The target was an HPt domain-containing protein from Dyadobacter.

Target sequence: MYPAMNNSHDETSLIDFAYLQEITGGDAELKSELISMFESETVIQLDSIRTNCKAGDLDMLKQSIHKYRSSLFSVGLLNTAAKYKEIESALKRNETVPDLAIQLADLELESNAGLEILKSDQ

Starting minibinder sequence: MSPREELMELLNDEEFQEMLRRNPFWGRAARILQDLFFGLIRDMELTDEEVEKVYKNLLKAIRIVRRKVEAAERKKRQ

The two are predicted to dock like this:
Amino acid sequence: MYPAMNNSHDETSLIDFAYLQEITGGDAELKSELISMFESETVIQLDSIRTNCKAGDLDMLKQSIHKYRSSLFSVGLLNTAAKYKEIESALKRNETVPDLAIQLADLELESNAGLEILKSDQ
Amino acid sequence: MSPREELMELLNDEEFQEMLRRNPFWGRAARILQDLFFGLIRDMELTDEEVEKVYKNLLKAIRIVRRKVEAAERKKRQ
């Protein structure tokens, strides 16, 4: 856990709003649709990530992380996506990820925080 | 018509493609969305149902882009 490092729930630090503006063209309807897709994926993929990590199913874990990274990118959670990418890459190389379950739990909290910020910004 | 067929028909529409070229901001948005969603199909072993969902979601997003670029084109002609 990183309680002294940052305020990852800070709206200005978690979501790259300039990036989100760029990919949506500033369009509220497109933004809302992407956020809705991201909410749906967050429910599905965070459950899948948690379940497969607990079961030790690294192949399915990698797949779920990859799908979720794309969803995080689509709404501007770029740093969160990059952290998932580091884990995915290590798993692809068959490297041991230190404290894997803890890292994924922290990222789940970060992802849900990002989702709540996105929903409140509509 | 399937979501894949509808999506391809929309993306192959020459009038839509010309509007995207004239409106580079919307053209870039469309390309980024396609790269994100088609990347999932290309890079993962998805089930038929998962592929269908990807096409459905991309189709929704591209339809929004089309409506917005059409509106931008009408505004330019005024």
């Amino acid at each position: 856990m990183y309680p002294a490092m940052n305020n990852s729930h800070d709206e200005t630090s978690l979501i790259d709003f300039a990036y989100l503006q760029e990919i949506t063209g500033g369009d509220a309807e497109l933004k809302s649709e992407l956020i809705s897709m991201f909410e749906s994926e967050t429910v599905i993929q965070l459950d899948s990530i948690r379940t497969n990590c607990k079961a030790g199913d690294l192949d399915m874990l990698k797949q779920s992380i990859h799908k979720y990274r794309s969803s995080l990118f689509s709404v501007g959670l770029l740093n969160t996506a990059a952290k998932y990418k580091e884990i995915e890459s290590a798993l692809k190389r068959n490297e041991t990820v230190p404290d894997l379950a803890i890292q994924l739990a922290d990222l789940e909290l970060e992802s849900n925080a990002g989702l709540e910020i996105l929903k409140s910004d509509q | 018509m399937s979501p894949r067929e509808e999506l391809m028909e929309l993306l192959n529409d020459e009038e839509f493609q010309e509007m995207l070229r004239r409106n580079p901001f919307w053209g870039r948005a469309a390309r980024i969305l396609q790269d994100l969603f088609f990347g999932l199909i290309r890079d993962m072993e998805l089930t038929d149902e998962e592929v269908e969902k990807v096409y459905k979601n991309l189709l929704k997003a591209i339809r929004i882009v089309r409506r917005k670029v059409e509106a931008a084109e009408r505004k330019k002609r005024q």

All structures and effects on binding described here were computed, and none was measured.

## Variant 1: K60H

The replacement K60H, in the binder's fourth helix, sharply decreased predicted affinity. The lysine had only grazed target E33 and M37, yet with histidine the binder could not be placed reliably. Such light contacts do not readily explain the loss, though a long, positive side chain may matter near the acidic E33.

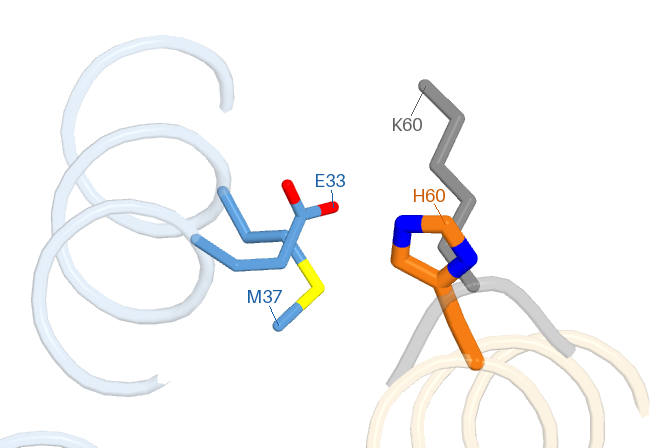
K60H beside target E33 and M37, with the old side chain in gray, the new one in orange and target residues in blue. Here and below, any dashes link polar atoms that lie close in one sampled model; only those that persist from model to model count as bonds in the text.

## Variant 2: E50H

With E50H, also in helix 4, the design was expected to be a much weaker binder than its parent, the starting sequence. The glutamate had formed a salt bridge with target K67, and the variant had no dependable binding arrangement. Histidine lacks the negative charge for that pairing, which was the likely cause.

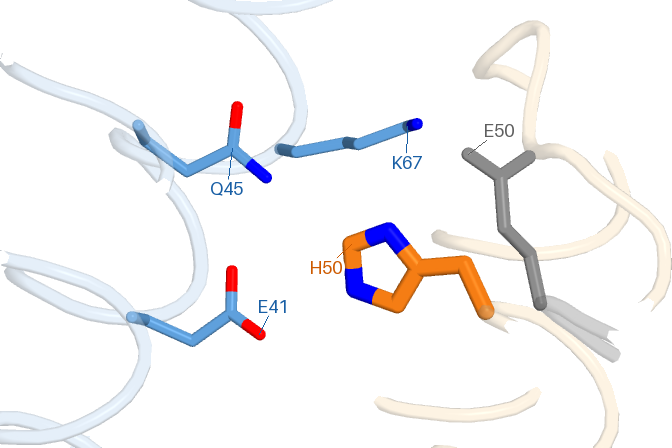
E50H overlaid on the parent's pose, with target E41, Q45 and K67.

## Variant 3: W26K

W26K, in binder helix 3, was expected to hurt badly. The tryptophan had rested against G25 and D27 in a target loop. Lysine could in principle pair with D27, but no convincing complex emerged, suggesting that the loop was better served by a broad ring than by a flexible, charged chain.

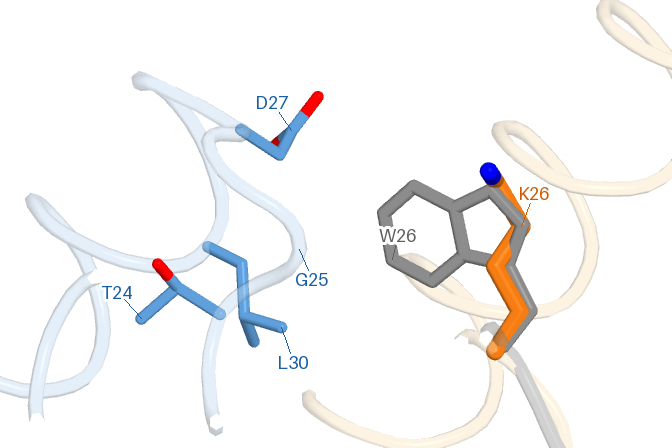
W26K superimposed on the parent's pose, near target T24, G25, D27 and L30.

## Variant 4: L33Y

Predicted affinity decreased steeply with L33Y in helix 3. The binder's leucine had nestled against target L30 and L34, whereas tyrosine left the binding mode uncertain. A larger ring with a polar hydroxyl probably fitted this aliphatic patch poorly.

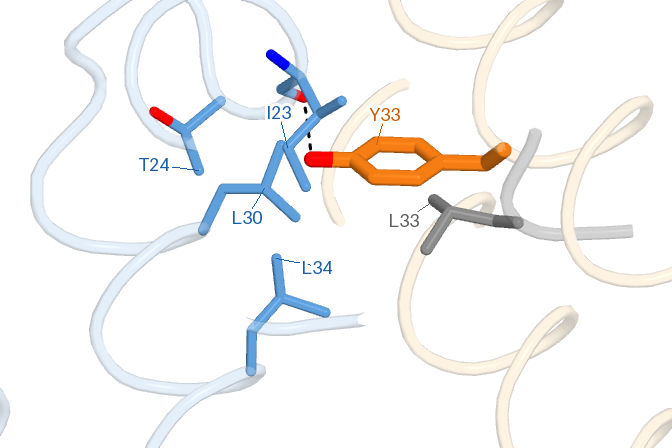
L33Y among target I23, T24, L30 and L34.

## Variant 5: F37L

The helix 3 replacement F37L was expected to give a far weaker binder. The phenylalanine had made only glancing contact with target M37, so the interface contacts do not explain why the variant lacked a well-defined placement. The ring may have helped support the binder's own fold.

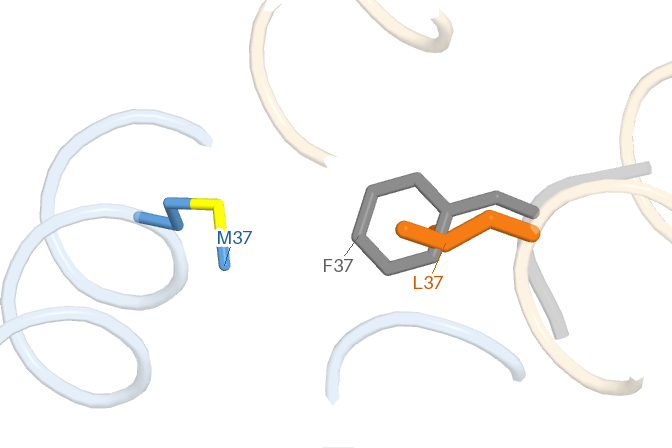
F37L next to target M37.

## Variant 6: L36I

L36I, in helix 3, greatly increased predicted affinity. Isoleucine lay against target F73 and S74, just as leucine had, while binder A29 gained a contact with target I23. The two side chains are equal in size, but isoleucine branches closer to the backbone, which may have let the helix settle more snugly on the target. This variant became the parent.

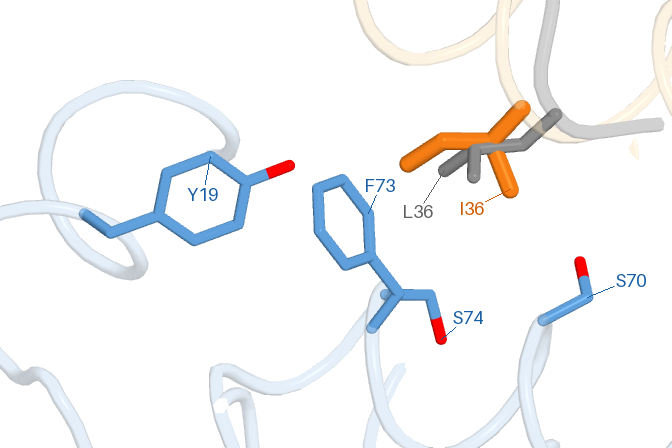
L36I with target Y19, S70, F73 and S74.

## Variant 7: A61L

Adding A61L in helix 4 was expected to help. Alanine had scarcely reached target L30 and M37, whereas leucine pressed against both, as well as target E33 and L34. The longer nonpolar side chain appeared to fill spare room over a largely hydrophobic surface. It was carried forward with L36I.

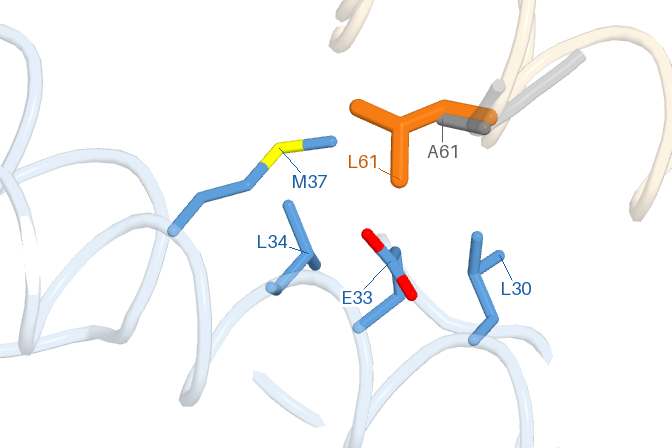
A61L facing target L30, E33, L34 and M37.

## Variant 8: K68I

K68I, farther along helix 4, brought a large decrease in predicted affinity. In the parent, the lysine lay along target D27 and E29 and formed salt bridges with both. The variant could not be docked with confidence, plausibly because isoleucine offered these acidic residues neither a charge nor a hydrogen-bonding side chain.

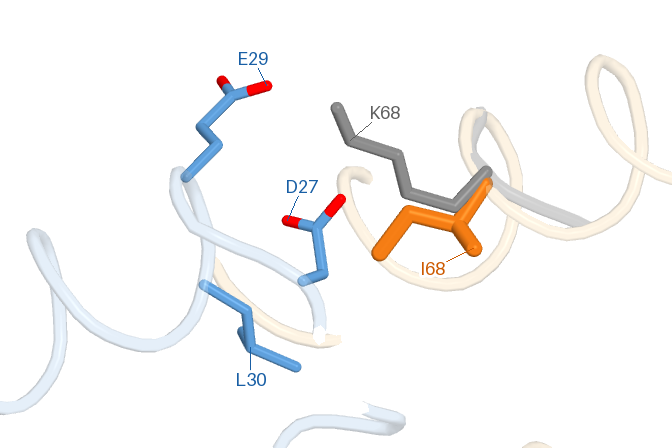
K68I laid over the parent's pose, beside target D27, E29 and L30.

## Variant 9: M44A

The variant carrying M44A, in the loop between binder helices 3 and 4, was expected to be a stronger binder. Methionine had leaned on target Q63, H66 and K67, while alanine only brushed H66. In exchange, binder E45 gained a hydrogen bond to target Q63, and binder L46 came to rest against target K67. Removing bulk may have allowed these loop neighbours to approach the target. M44A joined the parent.

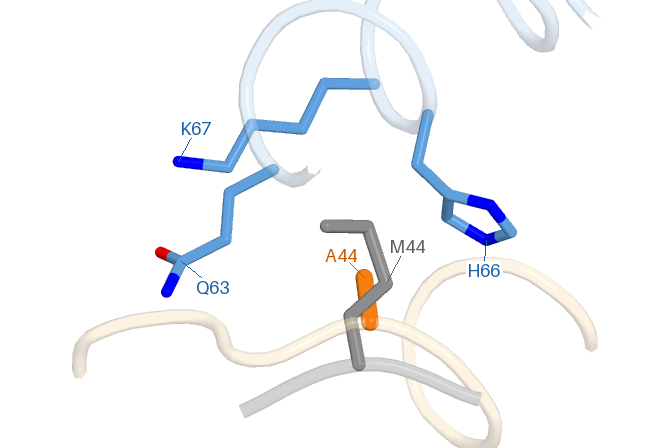
M44A near target Q63, H66 and K67.

## Variant 10: L61I

L61I left predicted affinity about the same. Isoleucine kept the leucine's contacts with target L30, L34 and M37, but not with E33. Elsewhere, binder L33 lost touch with target L30, and binder I36 with target S74. Covering the hydrophobic patch from position 61 seemed to be enough despite those losses. The parent kept leucine.

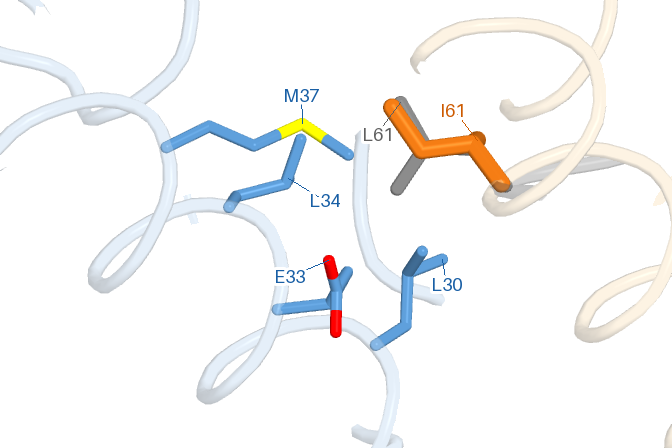
L61I against target L30, E33, L34 and M37.

## Variant 11: L61W

At the same position, L61W was expected to hurt severely. Leucine had fitted among target L30, E33, L34 and M37, but tryptophan yielded no trustworthy complex. Together with the alanine and isoleucine results, this suggested a space of limited size, which a medium aliphatic side chain filled and a double ring overcrowded.

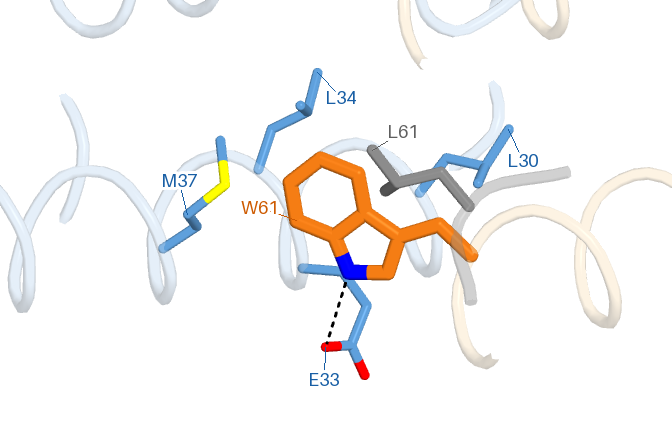
L61W with target L30, E33, L34 and M37.

## Variant 12: E45Y

The loop replacement E45Y was expected to make little difference. Tyrosine stayed in contact with target Q63 but lacked the glutamate's hydrogen bond to it. Either that bond contributed little or the ring's contact made up for it. Glutamate was retained.

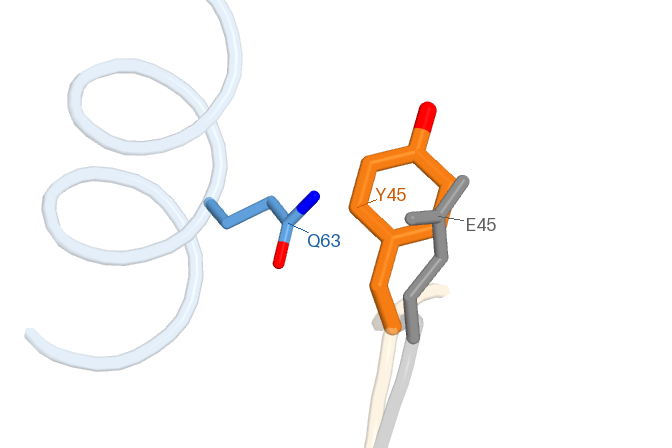
E45Y alongside target Q63.

## Variant 13: K68H

With K68H, the design was expected to be a much weaker binder. Lysine's salt bridges to target D27 and E29 gave way to an unresolved binding mode. Histidine is polar but shorter and mostly uncharged at neutral pH, so this result, like the one for isoleucine, pointed to a need for positive charge and reach.

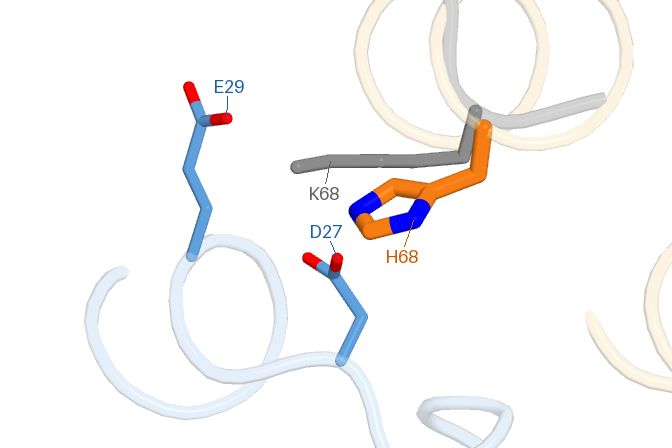
K68H placed on the parent's pose, with target D27 and E29.

## Variant 14: A71E

Predicted affinity was essentially unchanged by A71E, late in helix 4. Neither alanine nor glutamate made a lasting contact with the target, which probably explains why the added charge was tolerated. The replacement was not carried forward.

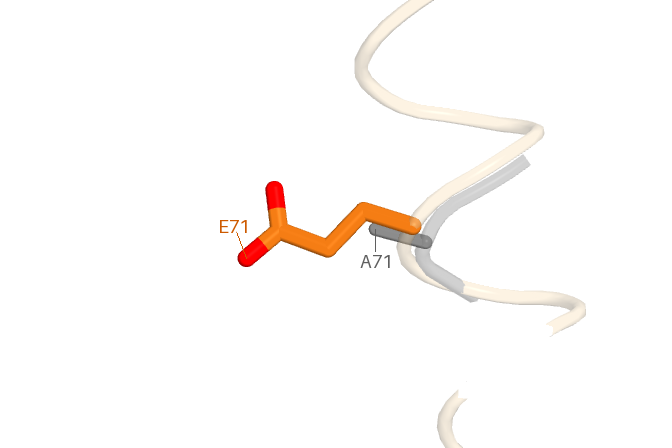
A71E, with no target residue near enough to be drawn.

## Variant 15: K60W

K60W decreased predicted affinity by a wide margin. In this parent, the lysine lay against target E33 and formed a salt bridge with it, while the tryptophan variant had no reliable placement. Both histidine and tryptophan traded a flexible, positive chain for a ring, so lost charge, awkward shape or both could account for the two results.

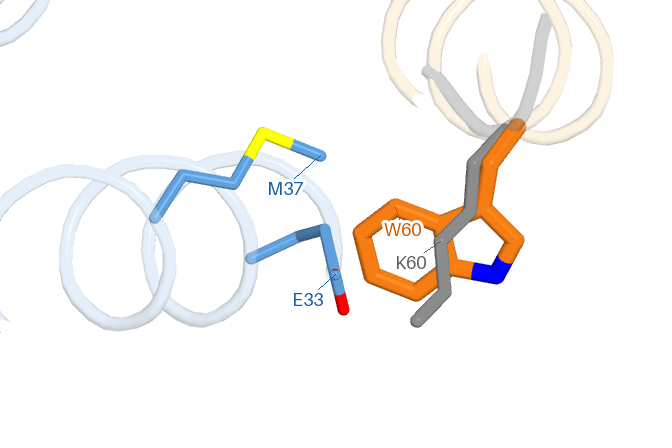
K60W overlaid on the parent's pose, near target E33 and M37.

## Variant 16: I32L

In helix 3, I32L was expected to help. Leucine touched target E22 and I23, as isoleucine had, and neighbouring binder L33 now reached target I23 too. The altered branching may have improved the local fit, and leucine's greater preference for helices could also have contributed. This variant became the parent.

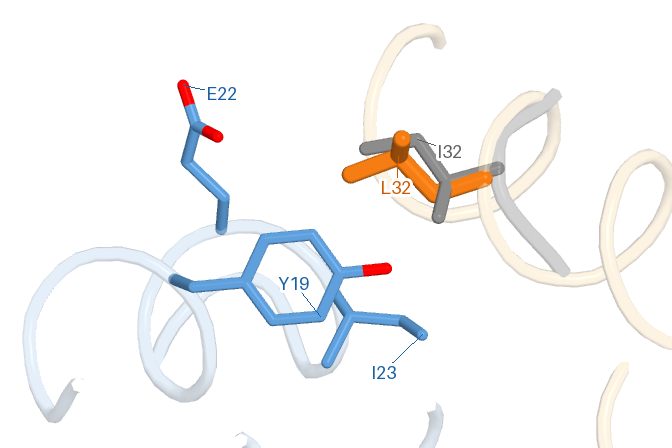
I32L beside target Y19, E22 and I23.

## Variant 17: I64L

The helix 4 variant I64L was expected to bind about as well as its parent. Both side chains sat against target E29, L30 and E33. This site seemed less sensitive to branching than binder positions 32 and 36, and isoleucine stayed.

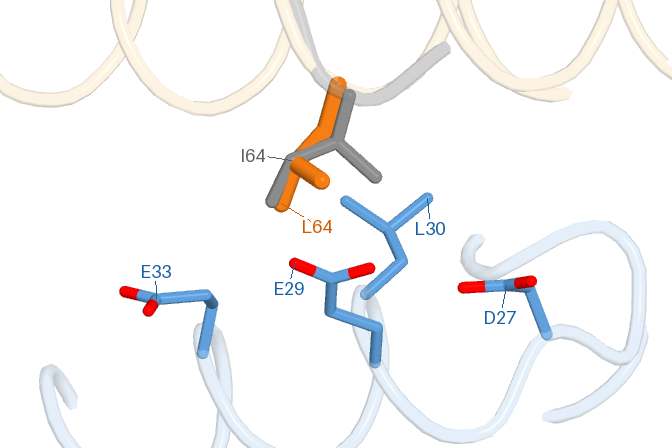
I64L with target D27, E29, L30 and E33.

## The best design and what the target favored

The best design combined L36I, A61L, M44A and I32L. It had a confidently modelled interface and was expected to be a far stronger binder than the start.

Final sequence: MSPREELMELLNDEEFQEMLRRNPFWGRAARLLQDIFFGLIRDAELTDEEVEKVYKNLLKLIRIVRRKVEAAERKKRQ

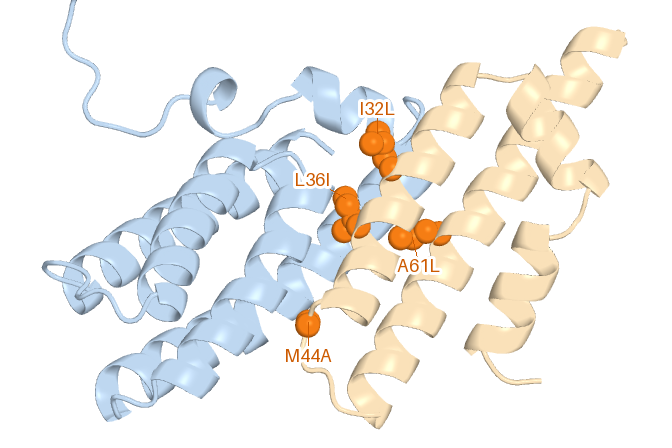
The whole final complex, with the target in pale blue, the binder in pale orange and side chains that differ from the start as orange spheres.

The predictions favored medium aliphatic side chains over the target's hydrophobic surface. Binder L32 and L33 covered target I23, binder L33, L61 and I64 gathered around target L30, and binder I36 met target F73 and S74. The preferred branching depended on the site: leucine at 32, isoleucine at 36, and either at 61 or 64. Aromatic residues were favored over the alternatives tried at binder W26, by the target loop, and F37, near target M37.

Around this core, the predictions favored complementary charges, pairing binder E50 with target K67, binder K60 with target E33, and binder K68 with target D27 and E29. Binder K53 and R67 also formed salt bridges, to target E41 and E29 respectively, but were not varied. In the binder's loop, a small residue was preferred at 44, while 45 accepted glutamate or tyrosine.

By these predictions, the changes to avoid in the binder were bulky rings at 33 and 61, a side chain as small as alanine at 61, loss of the rings at 26 and 37, and loss of the charges at 50, 60 and 68.